Substitutions in a nanobody against a bacterial DUF3127 domain-containing protein

The surface covered here is a mostly stranded face on which exposed aromatic side chains sit among acidic and basic ones. It belongs to a DUF3127 domain-containing protein from Bacteria, and the binder is a nanobody that meets it with all three of its CDR loops. Structures and outcomes alike come from a structure prediction model; no assay has measured any of them.

Target sequence: MEFSGKIIAVLSPKSGVGKATGNEWKAQEYVIESHEQYPKRMCFEVFGGDKIQQFNIQLNEEITVSFDIDARQWQDRWFNSIRAWKVERETTGGLSSPATNVTYTSTPQPSPTNTPEFTQGDANDDLPF

Starting nanobody: DVQLVESGGGLVQAGGSLRLSCAASGFKYDPPVEYWGRQAPGKGREWVSGIELIGELIAYASSVKGRFTISRDNAKNTLYLQMNNLKPEDTALYYCVKSDDPRRLLRQTVSEDDYWGQGTQVTVSS

Predicted starting complex, target first:
Amino acid sequence: MEFSGKIIAVLSPKSGVGKATGNEWKAQEYVIESHEQYPKRMCFEVFGGDKIQQFNIQLNEEITVSFDIDARQWQDRWFNSIRAWKVERETTGGLSSPATNVTYTSTPQPSPTNTPEFTQGDANDDLPF
Amino acid sequence: DVQLVESGGGLVQAGGSLRLSCAASGFKYDPPVEYWGRQAPGKGREWVSGIELIGELIAYASSVKGRFTISRDNAKNTLYLQMNNLKPEDTALYYCVKSDDPRRLLRQTVSEDDYWGQGTQVTVSS
């Protein structure tokens, strides 16, 4: 599952110990807001110090979060979790001056020898991550 | 009908130890997070240490890490806080708290919406 938008909150990272393993755990929560007409917000977690550092999510970043939704039972109740496993960043050169044909950023490039070009943009780089 | 009863507080010298206990009754379903909060004179309530029971996760506030040990006796439904190497700044009213929000442990903050005991006083003399 994927959610794209702007990071509007970066909560404090937290750590503790696993009772069964004795090993340290680390987690951090974030809120991302979609760009739809009626924006949605998702609070999600990154679990693991290595992933927190690797993803390096910053306030106001425009990212796409890949996440899992899972539920755990406690006695007679069920609790959802939303955990990120991948973060992708868009190329930020999108809305440069309209004076240029900013057609370089957005599309798979068909290269039809005899077909009119419909694709805008020639910069097809995926976000680094 | 829910009751949380703390015990084990008292007056102790700096460097000393105390063990707090919390007995719980009246819960139809046990809350998935249990924690200790404290309130020093003239200050707000602060989170001290907690257990999240679903994933068996434990966390400590940085001010008590390495000195305090949280534990639970599942058979007795009793929460404990072993406090070692006590300092005067540990002087506070200590509360047993239970929360229906499993994310309380990740946030490591108190909530007024949780279930609170009346507290047990811990006083550490210098």

Residues are numbered sequentially along each chain. In the starting complex, CDR1 lies along target residues W74 to R77, where Y29 and D30 hydrogen-bond to D76 and Q75 and P32 rests against W74 and F79. CDR2 runs beside target residues V17 and K19, pairing with them backbone to backbone through I58 and E56, while I54 covers R72, W74 and F79. CDR3 brings D100 to R77, P102 to F79, L105 to W25 and R107 to E29. The template is always the best design so far, and a mutant replaces it only when predicted to be better.

1. Y29T and D100E are introduced together, in CDR1 and CDR3. The interface of this mutant is likely worse than that of the template, so the starting design stays. In the template, Y29 hydrogen-bonds to target D76 and lies against it, and D100 forms a salt bridge with target R77. The model finds no reliable pose for the mutant, so its new contacts cannot be read. Threonine is much smaller than tyrosine, which may cost contact with D76.

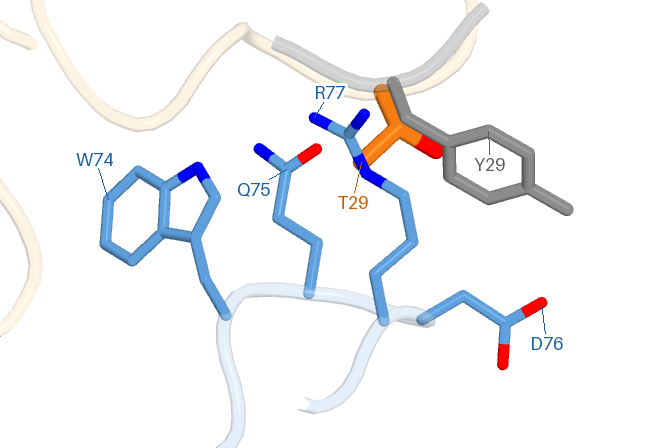
Close-up of Y29T, with the mutant laid onto the template's pose, near target residues W74, Q75, D76 and R77; the old side chain is gray, the new one orange and the target blue. Throughout, dashed lines are the polar contacts of just the one model drawn; the description keeps to bonds found in a majority of the models.

2. L106F and R107Y change neighbors in CDR3. Modeling suggests that, upon these substitutions, the binder loses affinity for the target, and the template is unchanged. L106 only grazes target residues K14, A27, E29 and E45, whereas R107 forms a salt bridge with E29. The mutant's pose is too uncertain to show what replaces these contacts. Tyrosine carries no positive charge to offer E29, a plausible reason for the decline.

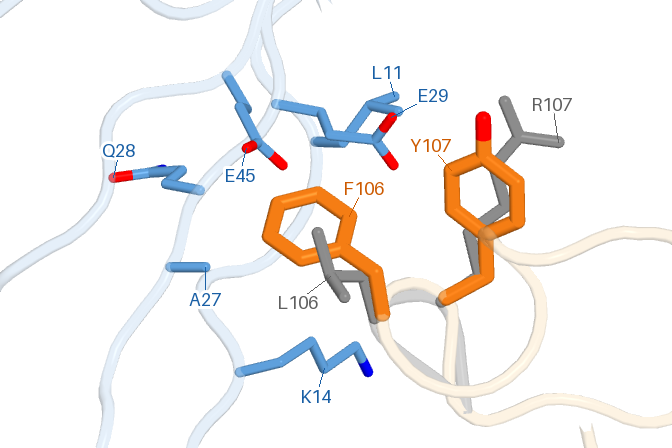
Close-up of L106F and R107Y, with the mutant laid onto the template's pose, near target residues L11, K14, A27, Q28, E29 and E45.

3. P31D, I54V and L106I touch one CDR each. Introduced into the binder, they give a predicted affinity that is compromised, and the starting design remains the template. P31 sits at the margin of target residues W74 and R77, and L106 at the margin of K14, A27, E29 and E45. I54 is more buried, against R72, W74 and F79. No trustworthy pose emerges for the mutant. Valine is slightly smaller than isoleucine and may fill the space at I54 less well, but the three effects cannot be separated.

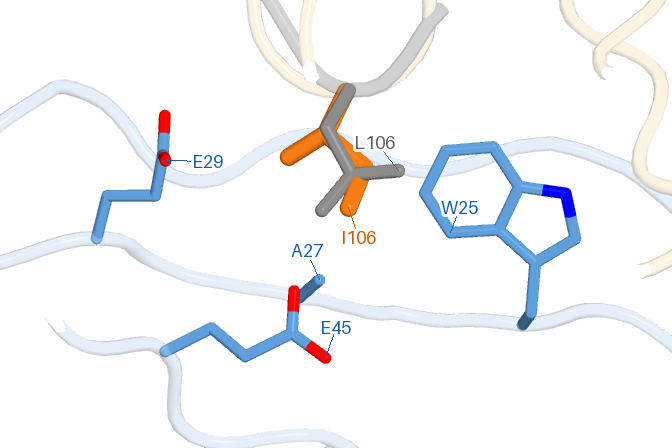
Close-up of L106I near target residues W25, A27, E29 and E45.

4. S111T and E112K lie side by side late in CDR3. Evaluated for their effect on predicted binding, they receive a favorable call, and this mutant becomes the template. Neither S111 nor E112 holds a steady contact with the target, and neither do T111 and K112. The contacts therefore do not explain the gain. The second substitution swaps a negative charge for a positive one, but nothing here shows which of the pair matters.

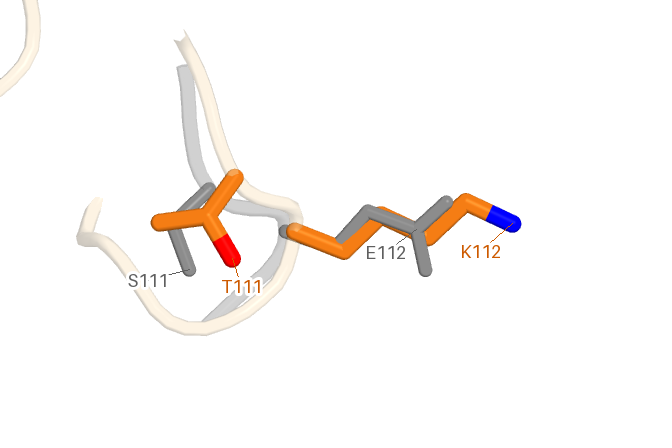
Close-up of S111T and E112K, with no target residue close enough to be drawn.

5. D30Q in CDR1 is paired with P102M in CDR3. If the binder undergoes both, its complex with the target is expected to form less readily, so the template still carries T111 and K112. D30 makes backbone hydrogen bonds to target residues W74 and Q75, and its side chain also hydrogen-bonds to Q75. P102 rests against F79. The mutant's pose is unresolved. Glutamine is longer than aspartate and uncharged, so it may not reproduce the side-chain bond to Q75.

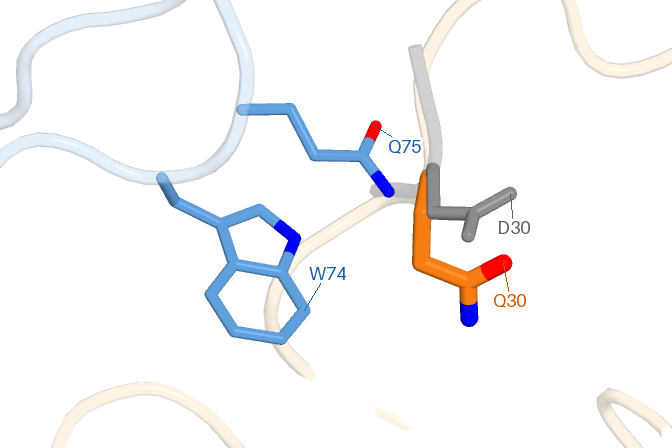
Close-up of D30Q near target residues W74 and Q75.

6. P32M in CDR1 is combined with R107L in CDR3. The interface of this mutant is likely far worse than that of the template, which is kept. P32 lies against target residues W74 and F79, and R107 forms its salt bridge with E29. The model gives no dependable pose for the pair. Leucine cannot pair with the charge of E29, which may contribute to the large loss; the share due to P32M is unknown.

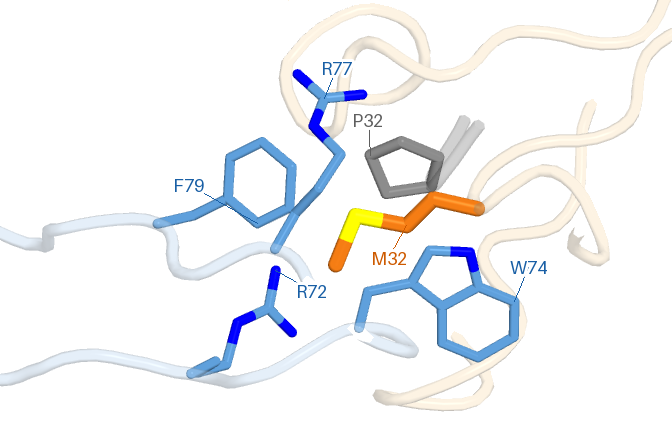
Close-up of P32M near target residues R72, W74, R77 and F79.

7. I54Y in CDR2 comes with L105F in CDR3. Modeling suggests that, upon these substitutions, the binder loses much of its affinity for the target, and the template stands. I54 nestles against target residues R72, W74 and F79, and L105 against W25. Where the new rings would settle is unclear. Both are bulkier than the side chains they replace, so crowding is a reasonable inference.

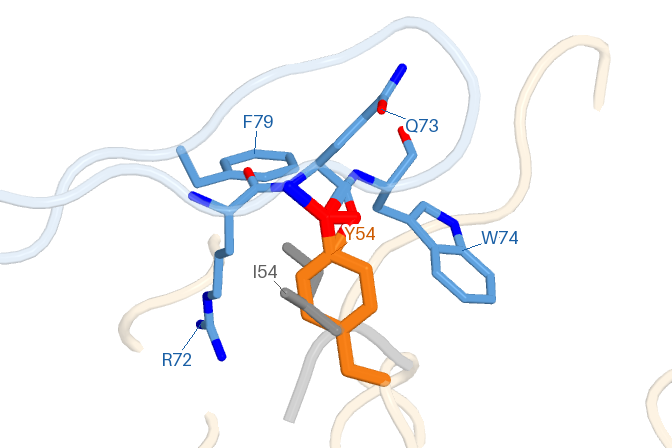
Close-up of I54Y near target residues R72, Q73, W74 and F79.

8. A59L in CDR2 joins D100N and L105F in CDR3. Introduced into the binder, the three give a predicted affinity that is compromised, and the template does not change. A59 and L105 both lie against target W25, while D100 forms a salt bridge with R77. The mutant cannot be placed with confidence. Asparagine has no charge with which to keep that salt bridge, a likely cost, though the larger side chains facing W25 may add to it.

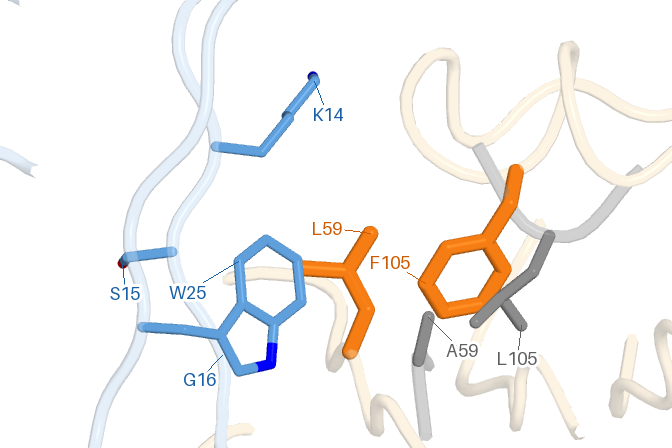
Close-up of A59L and L105F near target residues K14, S15, G16 and W25.

9. I58A in CDR2 is joined by L106R in CDR3. Evaluated for their effect on predicted binding, they receive a favorable call, and this mutant becomes the template. A58 keeps the backbone pairing with target V17, the backbone hydrogen bond to W25 and the contact with K19, giving up only the side-chain contact with V17. At 106, leucine lies against W25; arginine instead reaches E29 and E45 and forms a salt bridge with E45, despite the like charge of R83 nearby. Elsewhere, R103 gains a salt bridge with E29, L57 a contact with F47 and I70 a backbone hydrogen bond to K19, while A59 lets go of W25. A positive charge facing two acids is the likeliest source of the gain, though the pair was not split.

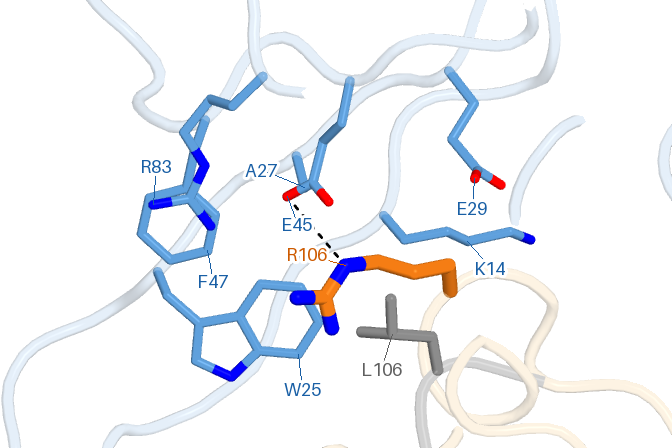
Close-up of L106R near target residues K14, W25, A27, E29, E45, F47 and R83.

10. G55L in CDR2 is combined with R106N in CDR3. If the binder undergoes both, its complex with the target is expected to form far less readily, so A58 and R106 stay in the template. G55 makes only slight contact with target R72, while R106 lies along E29 and E45 and forms a salt bridge with E45. The mutant's pose is not defined. Asparagine is shorter and neutral, so losing the charge opposite E45 may explain part of the drop.

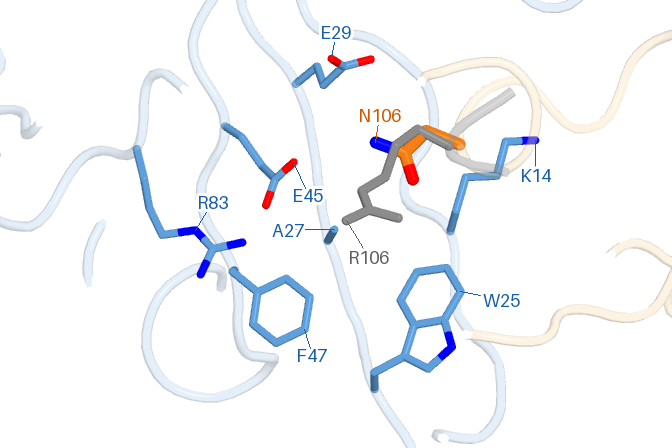
Close-up of R106N near target residues K14, W25, A27, E29, E45, F47 and R83.

11. G55D in CDR2 is introduced with P102W and V110L in CDR3. The interface of this mutant is likely better than that of the template, and it takes over that role. D55 forms a salt bridge with target R72, which G55 only skims. W102 keeps the contact with F79 and extends it to S81. L110 settles against L127, where V110 has only loose contact with D126, L127 and F129. Each new side chain offers more to its surroundings, which fits the gain, but the three shares are not known.

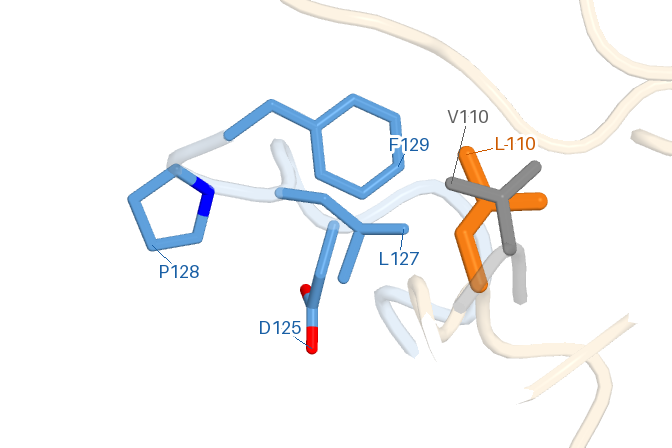
Close-up of V110L near target residues D125, L127, P128 and F129.

12. D100E and R106I both fall in CDR3. Modeling suggests that, upon these substitutions, the binder loses much of its affinity for the target, and the template is retained. E100 preserves the salt bridge with target R77. I106 still lies against E29 but has no salt bridge with E45. The whole pose shifts: R103 loses its salt bridge with E29, Y29 its contact with R77 and R45 its contact with F129, while A59 regains W25. Loss of positive charge near the two glutamates is a plausible cause.

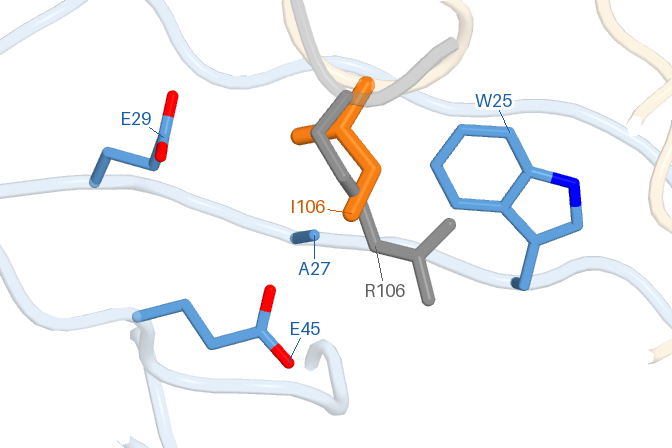
Close-up of R106I, with the old binder laid onto the new pose, near target residues W25, A27, E29 and E45.

13. A59M in CDR2 is tried with R106Y and T109S in CDR3. Introduced into the binder, they give a predicted affinity that is strongly compromised, and the template holds. A59 skims target residues S15, G16 and W25, T109 sits at the edge of D125, and R106 forms its salt bridge with E45. No clear pose is available for the mutant. Tyrosine lacks the charge that pairs with E45, and methionine may be too large for the snug position of A59.

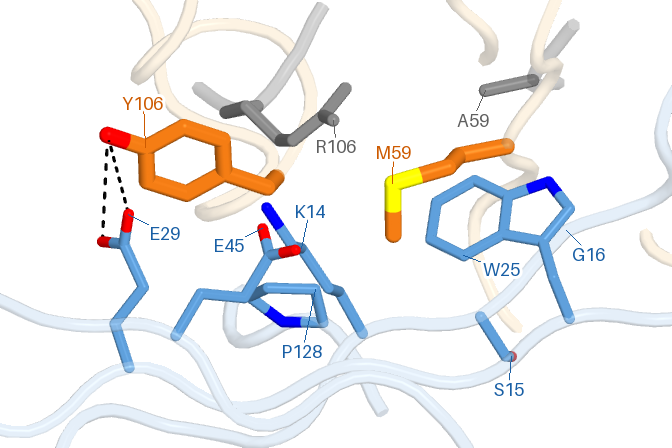
Close-up of R106Y and A59M near target residues K14, S15, G16, W25, E29, E45 and P128.

14. E52N and D55E are both in CDR2. Evaluated for their effect on predicted binding, they receive a favorable call, and the mutant becomes the template. Residue 52 has no steady contact with the target before or after. D55 forms a salt bridge with target R72, whereas E55 loses it and sits near the like charge of E45. P32 also loses its contact with F79. On contacts alone this looks like a step back, so the gain is unexplained.

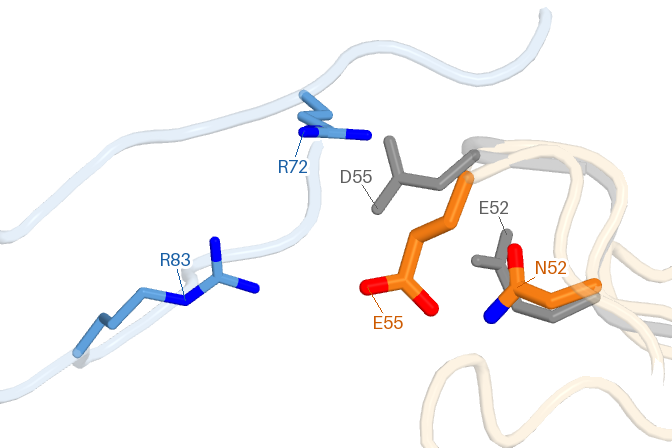
Close-up of D55E and E52N near target residues R72 and R83.

15. R106L and R107Y replace adjacent arginines in CDR3. If the binder undergoes both, its complex with the target is expected to form far less readily, and the template keeps them. R106 forms a salt bridge with target E45 and lies against A27 and E29; R107 forms a salt bridge with E29 and a backbone hydrogen bond to K14. The mutant's pose cannot be trusted. Removing both positive charges from beside the two glutamates is a likely reason for the large loss.

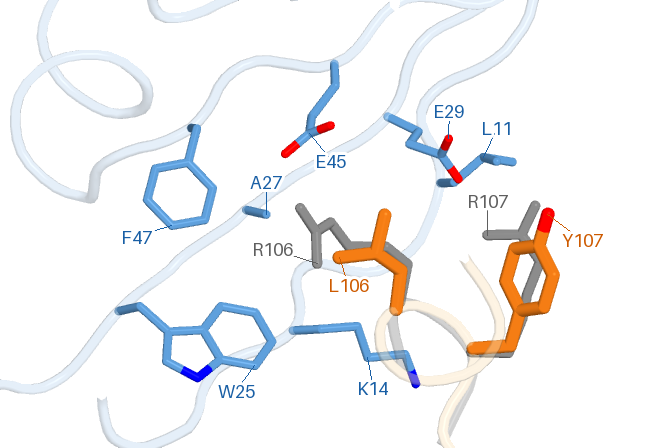
Close-up of R106L and R107Y near target residues L11, K14, W25, A27, E29, E45 and F47.

16. W102P and R103N are also CDR3 neighbors. The interface of this mutant is likely worse than that of the template, which is unchanged. W102 covers target residues F79 and S81; P102 still meets F79 but no longer S81. R103 forms a salt bridge with E29, and N103 has no steady contact. A smaller surface and a missing charge both fit the decline, and the pair does not separate them.

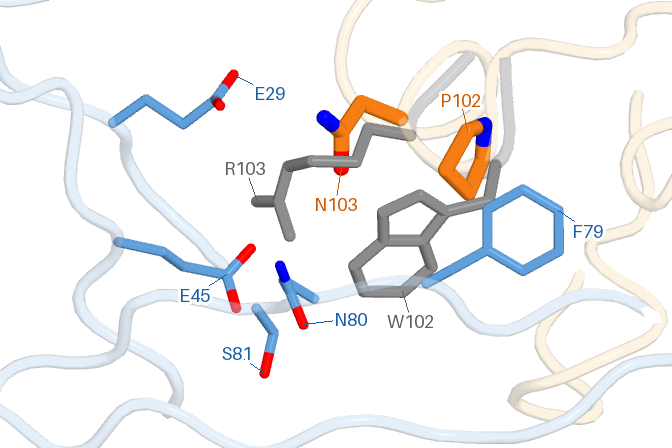
Close-up of W102P and R103N near target residues E29, E45, F79, N80 and S81.

17. L57Y and A58P in CDR2 are joined by L110F in CDR3. Modeling suggests that, upon these substitutions, the binder loses much of its affinity for the target, so the template stays as it was. L57 lies against target residues W25 and F47, A58 pairs through its backbone with V17 and also bonds to W25, and L110 brushes L127. The mutant has no reliable pose. Proline lacks a backbone N–H, so it may disrupt the pairing at 58.

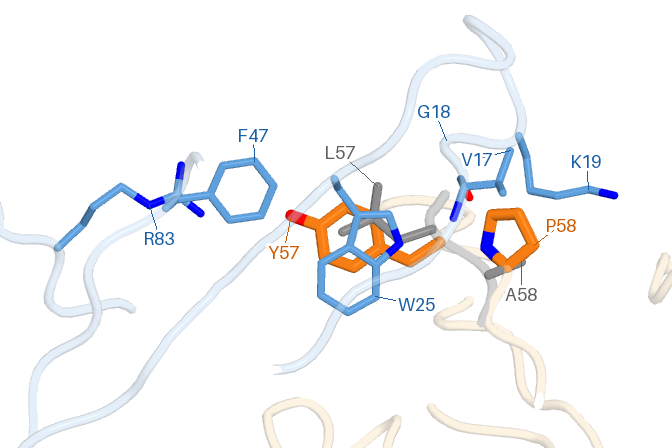
Close-up of L57Y and A58P, with the mutant laid onto the template's pose, near target residues V17, G18, K19, W25, F47 and R83.

The best design overall is the mutant with N52 and E55, which also carries A58, W102, R106, L110, T111 and K112. It is predicted to be far better than the starting nanobody, though its modelled interface is only moderately certain.

Final nanobody: DVQLVESGGGLVQAGGSLRLSCAASGFKYDPPVEYWGRQAPGKGREWVSGINLIEELAAYASSVKGRFTISRDNAKNTLYLQMNNLKPEDTALYYCVKSDDWRRLRRQTLTKDDYWGQGTQVTVSS

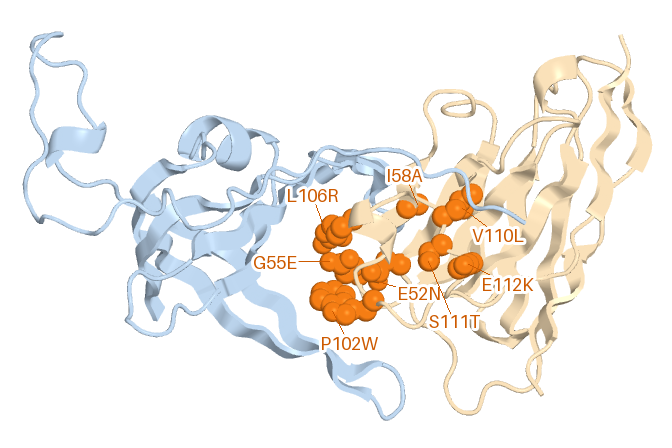
The whole final complex, with the target pale blue, the binder pale orange and the side chains that differ from the start shown as orange spheres.

What the predictions favor on this target is, first, positive charge from CDR3 toward E29 and E45. Arginine suits binder positions 103, 106 and 107. Every mutant that replaces one of these arginines is predicted to be worse, with asparagine, isoleucine, leucine or tyrosine at 106 and tyrosine or leucine at 107, although other substitutions always came along. At position 100, aspartate opposite R77 is the safer choice: glutamate can keep the salt bridge, yet both mutants carrying it fare worse, as does the one with asparagine.

Around W25, W74 and F79, the predictions favor greasy side chains of fitting size. Isoleucine at 54 and leucine at 105 are best kept, since valine or tyrosine at 54 and phenylalanine at 105 appear only in poorer mutants. Position 59 seems to want small alanine rather than leucine or methionine. Tryptophan at 102 offers F79 and S81 a broad surface, and the mutants with methionine or proline there do worse.

The CDR2 backbone beside V17 and K19 deserves protection: alanine at 58 keeps its pairing, while proline is a risk. In CDR1, Y29, D30 and P32 are best left alone, on the evidence of mixed mutants. An acid at 55 is favored over leucine, but its benefit is not explained by a lasting salt bridge with R72. The gain that arrives with T111 and K112 is likewise unexplained, though K112 lies against F129 in the final model. Because no substitution was tested alone, each of these lessons is a lead to be checked, first by single changes and then by experiment.